# Binding bS6: Questions on a Minibinder

The target is small ribosomal subunit protein bS6, from the Terrabacteria group.

Target sequence: MRKYETVFIVNPDLDDEATEAVVEKILDTINNTKGEVVKADKWGTKKLAYEVQDYKAGYYTVVNFKGEAETVDELERVYRITDTILKFLILKDEE

Starting binder sequence: SMYMRRQMSRVVGLIVKYANKDGTPELRKKVGDALKALKAAKTDDEWEALALLIMQIQMDAQQ

Predicted structure:
């Protein structure tokens, strides 16, 4: 397995329960595709450096995980179809 | 922690290369602003603002 980091921005207008459901969906995606969540840091709502989809803020979560190519492919797919995720980033940790 | 000074400098370098090859004038300006902020950042709040800016630029570049 390789080490990855992913960062995603959730729609800031969701209530806490809906926000947590989105975060859990992402964690489950990693765990269900031969991946392992190492750490999940919920940074909370932050002011965006510039607007995204007319939002001036967003709920940031940073997840460190280990996974396979399958893990990353499915994570990208889930991100792209999850409308409450405004933006995302997946980085491979370089050694 | 993952976006600490070491990672931010390396990531900014990668974004600069991308912006120079395929970037719009707007992306190049944002990357230039990120480079200036990297050199000037001193407080924890300034480092957080820089990290957020860099992450947003990377997200746009990847998507």
């Amino acid at each position: 397995m390789r080490k990855y980091e992913t960062v995603f921005i959730v729609n800031p207008d969701l209530d806490d329960e809906a926000t947590e459901a989105v975060v859990e969906k992402i964690l489950d995606t990693i765990n269900n595709t031969k991946g392992e969540v190492v750490k999940a840091d919920k940074w909370g709502t932050k002011k965006l450096a510039y607007e995204v989809q007319d939002y001036k803020a967003g709920y940031y979560t940073v997840v460190n995980f280990k996974g396979e190519a399958e893990t990353v492919d499915e994570l990208e797919r889930v991100y792209r179809i999850t409308d409450t995720i405004l933006k995302f980033l997946i980085l491979k940790d370089e050694e | 922690s993952m976006y600490m000074r070491r990672q931010m400098s390396r990531v900014v370098g990668l974004i600069v290369k991308y912006a120079n090859k395929d970037g719009t004038p707007e992306l190049r300006k944002k990357v230039g602003d990120a480079l200036k902020a990297l050199k000037a950042a001193k407080t924890d709040d300034e480092w957080e603002a820089l990290a957020l800016l860099i992450m947003q630029i990377q997200m746009d570049a990847q998507q």

Structures and outcomes alike are computed, not measured: a model generates each interface, and scoring it gives the predicted effect on binding.

## Helix 3 and the end of the chain

Step 1. Tell me if R10T on helix 1 and Q56Y on helix 3, made together, compromise binding.

Result: Yes, binding is predicted to be badly compromised, so the parent (the best design so far, here the starting one) stays. In the parent, R10 has no steady target contact. Q56 packs on the target's L48, A49 and Y50, its side chain hydrogen-bonds to the backbone of A49 and Y50, and its own backbone bonds to Y50. The variant's pose is too uncertain to read. Tyrosine lacks glutamine's amide, which may matter here, but the two mutations aren't separated.

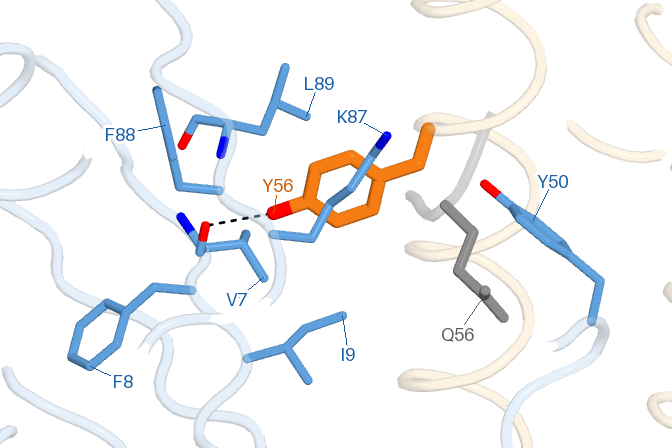
Q56Y, with the old side chain in gray, the new one in orange and target residues, including Y50, F88 and L89, in blue. Dashes in these pictures mark polar contacts in a single prediction; a bond that most other predictions lack is treated as absent in the text.

Step 2. Does pairing E48L with L52M, both on helix 3, sacrifice binding strength?

Result: Yes, a large share of the predicted strength is sacrificed, and the parent stays. There, E48 packs on the target's K46 and forms a salt bridge with it, while L52 packs on W43, K46 and Y60. The new side chains can't be placed reliably. Leucine is uncharged and can't replace the salt bridge, a possible reason for the loss, though L52M may share the blame.

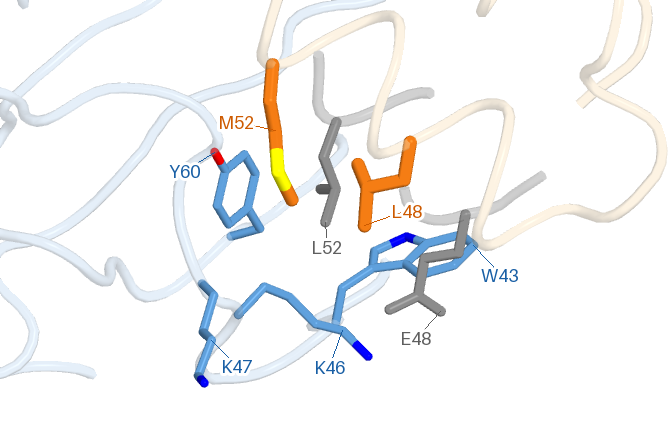
E48L and L52M, shown with target residues W43, K46, K47 and Y60.

Step 3. I was wondering whether you might tell me if Q63M, in the tail after helix 3, makes this binder a weaker binder of the target.

Result: Not weaker, just equivalent, by prediction; the parent stays. Q63's side chain hydrogen-bonds to the backbone of the target's F88 and packs on that residue, whereas M63 only grazes L91. Elsewhere, binder D33 gains a hydrogen bond to Y50, while Q56, I57 and D60 each lose one to it. These contacts don't explain the even result.

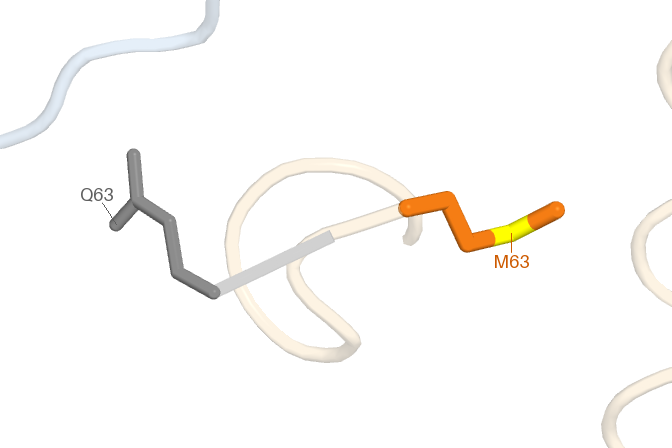
Q63M, with the old binder laid onto the new pose and no target residue close enough to be drawn.

Step 4. Assuming the M59Q variant, changed on helix 3, were built, would it beat the parent at binding the target?

Result: Probably not; it is predicted to fall far short, and the parent stays. M59 packs on the target's V7, I9, K87, F88 and L89. Q59 has no dependable modelled position. Glutamine is more polar than methionine, so it probably suits this mostly greasy patch less well.

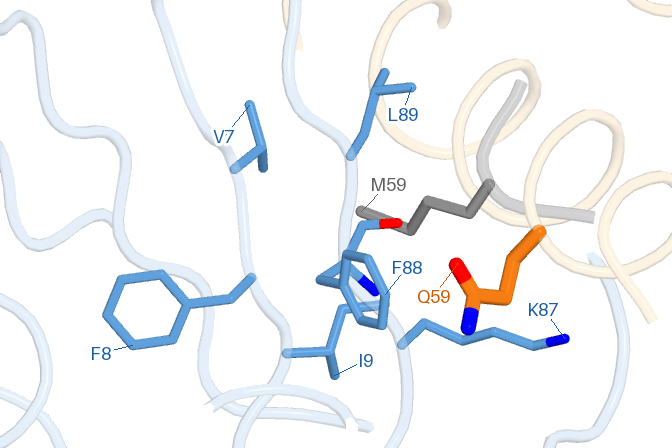
M59Q, shown with target residues V7, I9, K87, F88 and L89.

## Around Y50, and the start of helix 1

Step 5. Is binding to the target enhanced by combining Y3W on helix 1, K30L on helix 2, and E48D and Q56M on helix 3?

Result: No, predicted binding is plainly diminished, and the parent stays. Its Y3 hydrogen-bonds to the target's E5, K30 packs on Y50, E48 pairs with K46, and Q56 holds the A49 and Y50 stretch. None of the four replacements is placed with confidence. Methionine's side chain can't offer glutamine's hydrogen bonds, which may contribute, but the drop can't be assigned to one mutation.

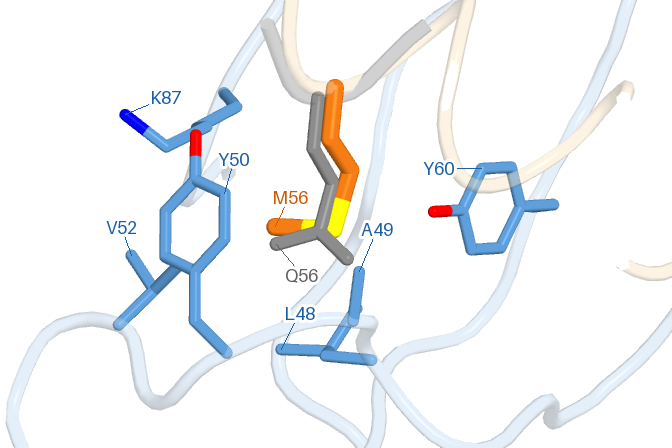
Q56M, shown with target residues including L48, A49, Y50 and K87.

Step 6. Tell me if M59R, on helix 3, compromises binding.

Result: Yes, binding is predicted to be severely compromised; the parent stays. M59 lies against V7, I9, K87, F88 and L89 of the target, and the model gives R59 no trustworthy place there. A positive charge is likely a poor match for a largely nonpolar patch that also includes a lysine.

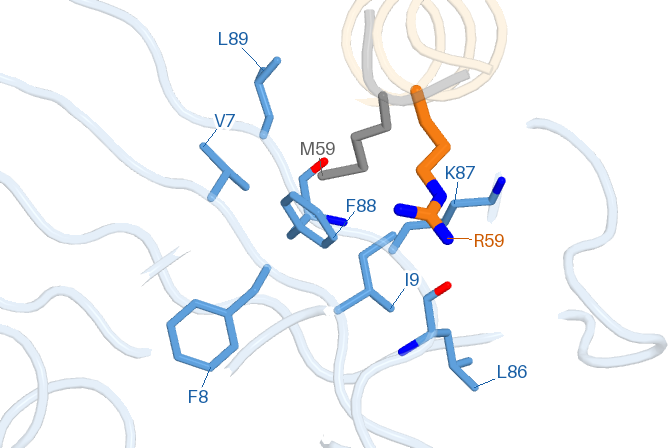
M59R, laid onto the earlier design's pose, with target residues including V7, I9, K87, F88 and L89.

Step 7. Does K30W, on helix 2, sacrifice binding strength?

Result: Yes, heavily, according to the prediction, so the parent stays. K30 packs on the target's Y50. Tryptophan might seem a natural neighbour for another aromatic residue, yet its modelled placement is unreliable. Its bulk may be a problem, but the contacts don't settle the question.

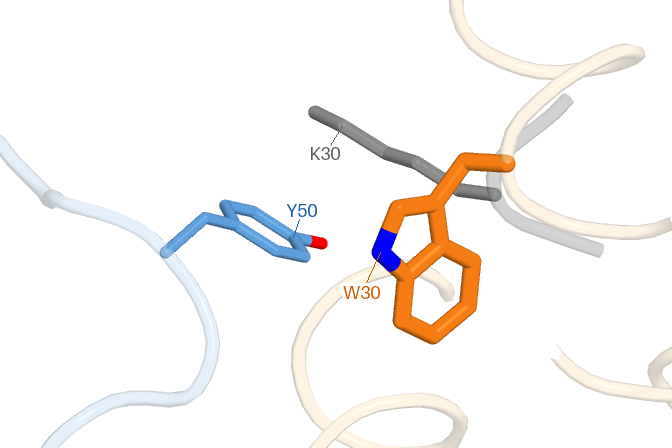
K30W, laid onto the earlier design's pose, with target residue Y50.

Step 8. I was wondering whether you might tell me if M4E, on helix 1, makes this binder a weaker binder of the target.

Result: Not weaker; plainly stronger, in fact, by prediction. The variant becomes the new parent. Neither M4 nor E4 makes a steady contact with the target, so the contacts leave the gain unexplained.

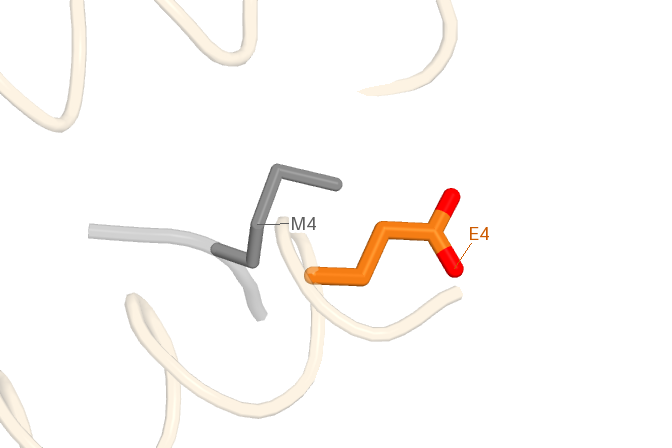
M4E, with the old binder laid onto the new pose and no target residue close enough to be drawn.

## The strand patch, K46 and W43

Step 9. Assuming a variant with M59R and Q62L, both on helix 3, were built, would it beat the parent at binding the target?

Result: Probably not; the prediction puts it far behind, and the parent stays. M59 covers V7, I9, K87, F88 and L89 of the target. Q62 packs on L89, and its side chain hydrogen-bonds to the backbone of I90. Neither replacement has a clear pose. M59R alone is already very costly in step 6, probably because its charge suits the patch poorly, so the effect of Q62L stays hidden.

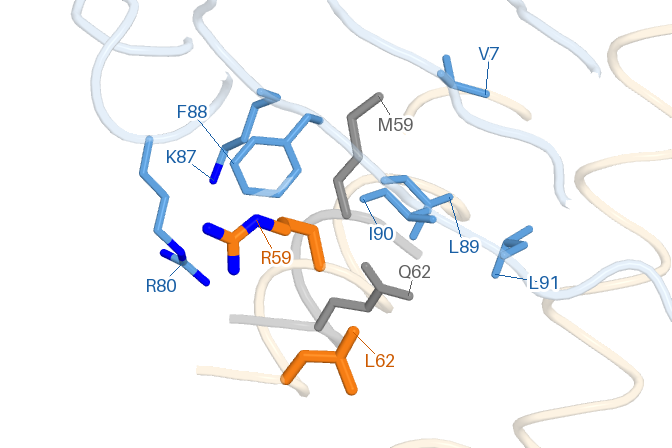
M59R and Q62L, shown with target residues including V7, F88, L89 and I90.

Step 10. Is binding to the target enhanced by L52E with Q58V, both on helix 3?

Result: Yes, greatly enhanced, by prediction, and this variant becomes the parent. L52 packs on the target's W43, K46 and Y60; E52 keeps only K46. V58 packs on L89, as Q58 does. The pose also shifts: Y3 now hydrogen-bonds to K39 and D41 and packs on D41, while K30 leaves Y50, E48 no longer packs on K46, and M55 no longer packs on Y60. Nonpolar valine may suit L89 better than glutamine, but the two mutations aren't separated.

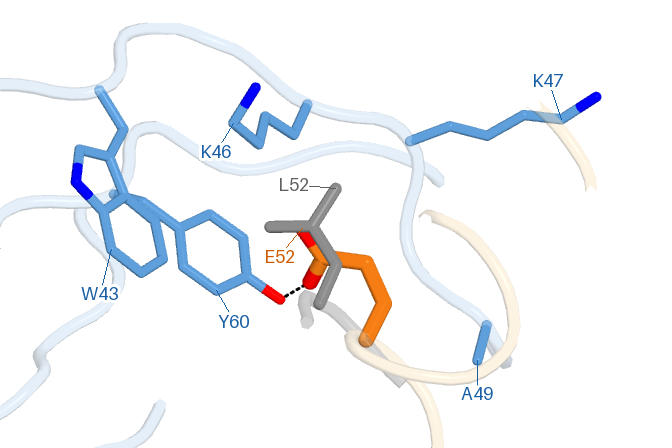
L52E, shown with target residues W43, K46, K47, A49 and Y60.

Step 11. Tell me if D60V, on helix 3, compromises binding.

Result: Yes, very badly, the prediction says; the parent stays. D60 hydrogen-bonds to the target's Y50, packs on it, and forms a salt bridge with K87. V60 merely brushes Y50. Binder Y3 gains packing on K39, but Q56 loses its backbone hydrogen bond to Y50. Uncharged valine can't pair with K87, a likely part of the loss.

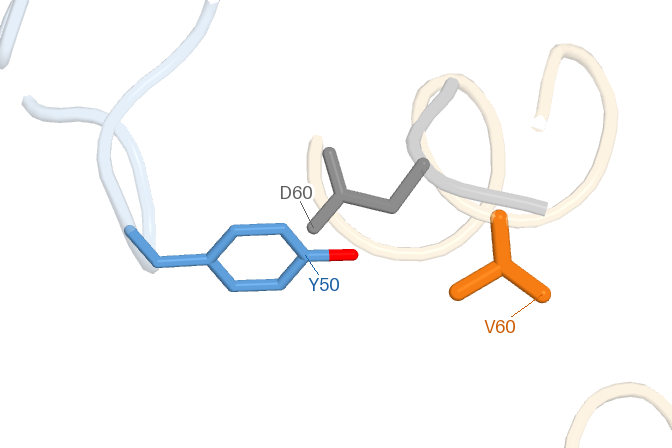
D60V, with the old binder laid onto the new pose, and target residue Y50.

Step 12. Does E4Y on helix 1, together with Q62L on helix 3, sacrifice binding strength?

Result: Yes, some predicted strength is sacrificed, and the parent stays. In its current pose, E4 packs on the target's W43 and has a salt bridge with K46; Y4 packs on both. Q62 packs on L89 and bonds to I90's backbone, but L62 has only light contact with R80 and L89. V11 gains packing on W43, I15 on L89 and M55 on Y60, while Q7 loses its hydrogen bonds to D41 and W43. The added packing apparently doesn't repay the lost polar contacts, whichever mutation matters more.

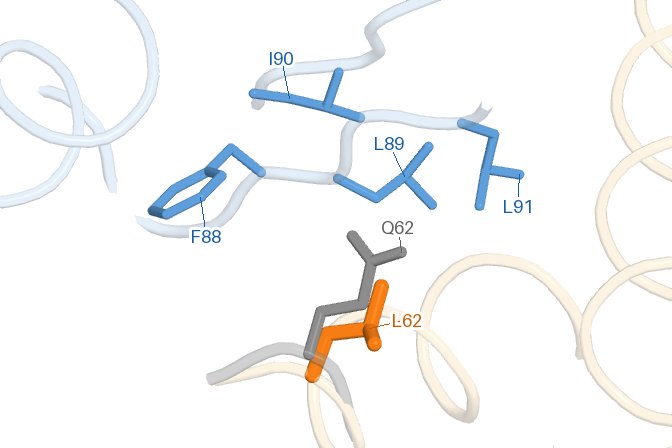
Q62L, shown with target residues F88, L89, I90 and L91.

Step 13. I was wondering whether you might tell me if M55F, on helix 3, makes this binder a weaker binder of the target.

Result: Not weaker, just about equal, by prediction, so the parent stays. M55 packs on the target's W43 and L89; F55 keeps W43 but not L89. Phenylalanine's aromatic ring may suit W43 well enough to offset that loss.

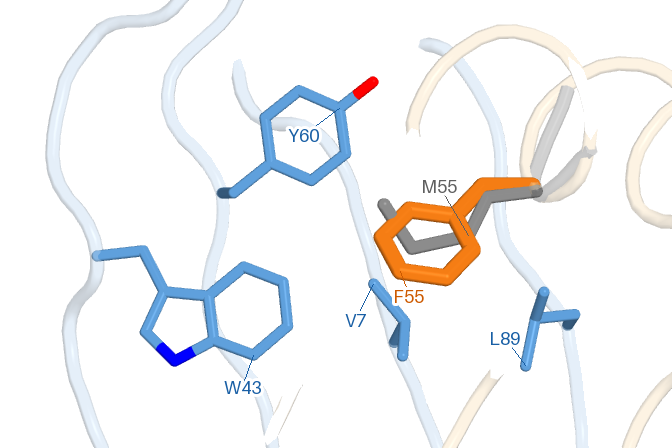
M55F, shown with target residues V7, W43, Y60 and L89.

## Helix 1 alongside helix 3

Step 14. Assuming a variant with Q7Y and M8V on helix 1, Q56I on helix 3 and Q63R in the tail were built, would it beat the parent at binding the target?

Result: Probably not; it is predicted to fall far short, and the parent stays. Q7 hydrogen-bonds to and packs on the target's D41 and W43, and M8 packs on W43. Q56 grips L48, A49 and Y50, while Q63 packs on K87 and F88 and bonds to F88's backbone. All four new placements are unclear. Isoleucine's side chain can't hydrogen-bond as glutamine's does, one possible cause among four mutations.

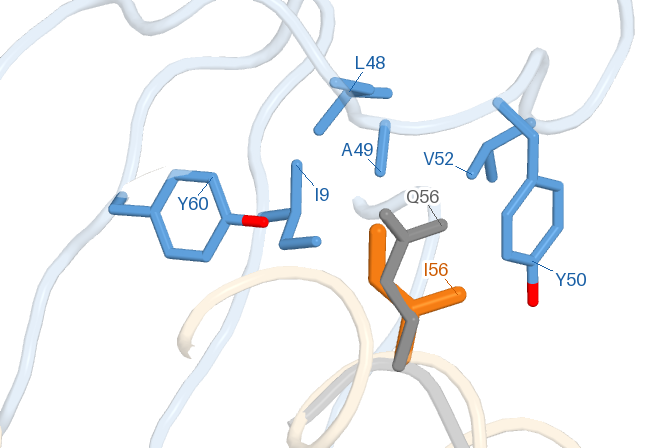
Q56I, shown with target residues including L48, A49, Y50 and V52.

Step 15. Is binding to the target enhanced by L14Y and K21P on helix 1 with D60E and Q62Y on helix 3?

Result: No, predicted binding is greatly diminished; the parent stays. L14 packs on the target's E5, L91 and D93, and Y14 loses L91. K21's salt bridge with E94 disappears at P21. E60 keeps the salt bridge with K87 but not D60's contacts with Y50. Y62 packs on F88, L89 and I90 and hydrogen-bonds to E76, yet Q62's bond to I90's backbone is gone. Elsewhere, V11 gains W43 and M55 gains Y60, while Y3 loses K39 and D41. Proline is uncharged and fits poorly within a helix, a plausible contributor, but no mutation is isolated.

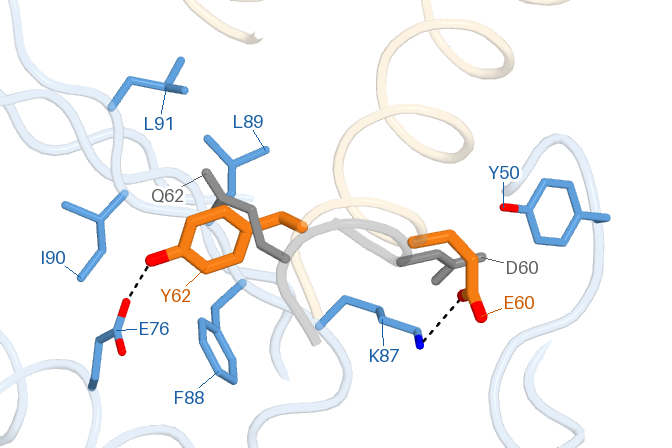
D60E and Q62Y, shown with target residues including Y50, E76, K87, L89 and I90.

Step 16. Tell me if M55L, on helix 3, compromises binding.

Result: Yes, binding is predicted to be plainly compromised, and the parent stays. M55 packs on the target's W43 and L89, but L55 makes only faint contact with V7, Y60 and L89. K17 gains a salt bridge with E95, while V11 loses E5 and E52 loses K46. Leucine is shorter than methionine and may not fill the space beside W43.

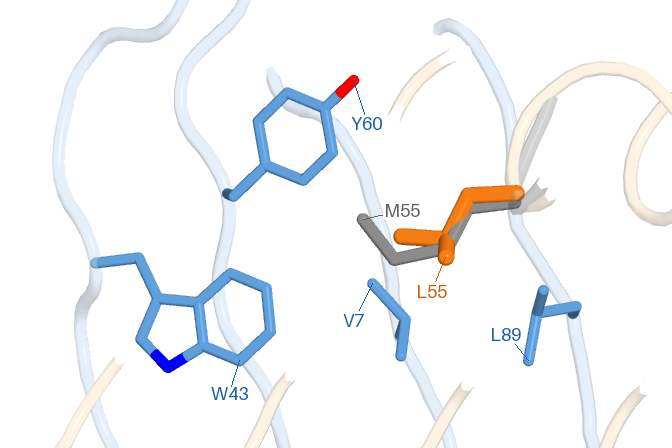
M55L, shown with target residues V7, W43, Y60 and L89.

Step 17. Does combining M2E, Y3K and L14K on helix 1 with E52L on helix 3 sacrifice binding strength?

Result: No, predicted strength plainly improves, and this variant becomes the parent. E2, like M2, has no steady target contact. K3 swaps Y3's contacts with K39 and D41 for a salt bridge with D41. K14 keeps L14's packing on E5, L91 and D93 and adds salt bridges with E5 and D93. L52, the starting residue restored, packs on K46 and Y60, where E52 has only K46. R10 loses its salt bridge with E5. Lysine's positive charge suits these acidic residues, a likely help, though the four mutations are untested singly.

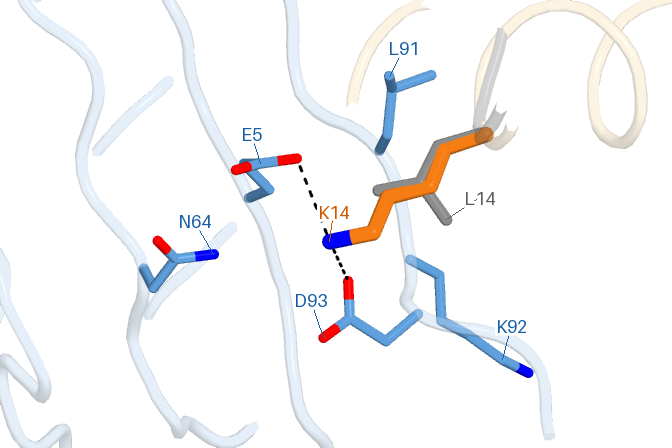
L14K, shown with target residues E5, N64, L91, K92 and D93.

The design from step 17 is the best overall, with predicted binding far stronger than the start's. It differs from the starting binder by M2E, Y3K, M4E, L14K and Q58V.

Final binder sequence: SEKERRQMSRVVGKIVKYANKDGTPELRKKVGDALKALKAAKTDDEWEALALLIMQIVMDAQQ

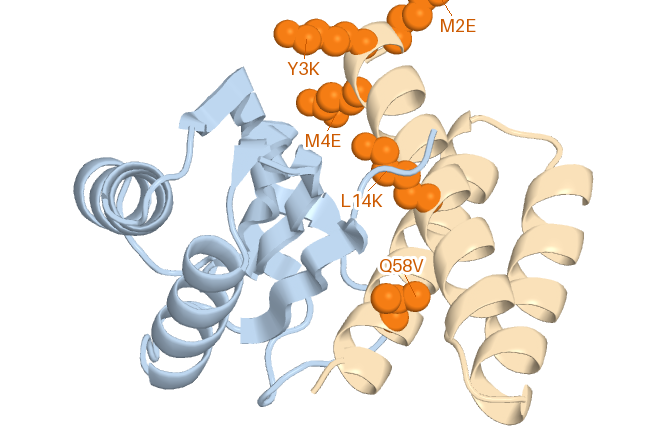
The whole final complex, with the target in pale blue, the binder in pale orange and the side chains that differ from the start as orange spheres.

## What this target wants from a binder

The predictions favor a helix 3 that combines greasy and polar side chains. The clearest case is position 59: methionine covers V7, I9, F88 and L89, and both glutamine and arginine, tested alone, are very costly. At 55, methionine and phenylalanine are about equal beside W43, while leucine is worse. Aspartate at 60 serves Y50 and K87, and valine there is very costly.

Glutamine looks best kept at 56, by the A49 and Y50 backbone, and at 62, by I90's. Every replacement there loses, but always alongside other mutations. Position 52 is more forgiving, since leucine and glutamate both appear in improved designs. Valine at 58 arrives in an improved pair, so its own share is unknown.

Helix 1 is favored when its charges oppose the target's: glutamate at 4 near K46, and lysines at 3, 14 and 21 near D41, E5, D93 and E94. Only M4E is shown to help by itself, and its contact with K46 appears only in later poses.

The predictions advise against polar or charged side chains over the strand patch, loss of the acid facing K87, and tryptophan at 30 on helix 2. They also suggest that gaining contacts isn't enough if well-placed polar ones are lost.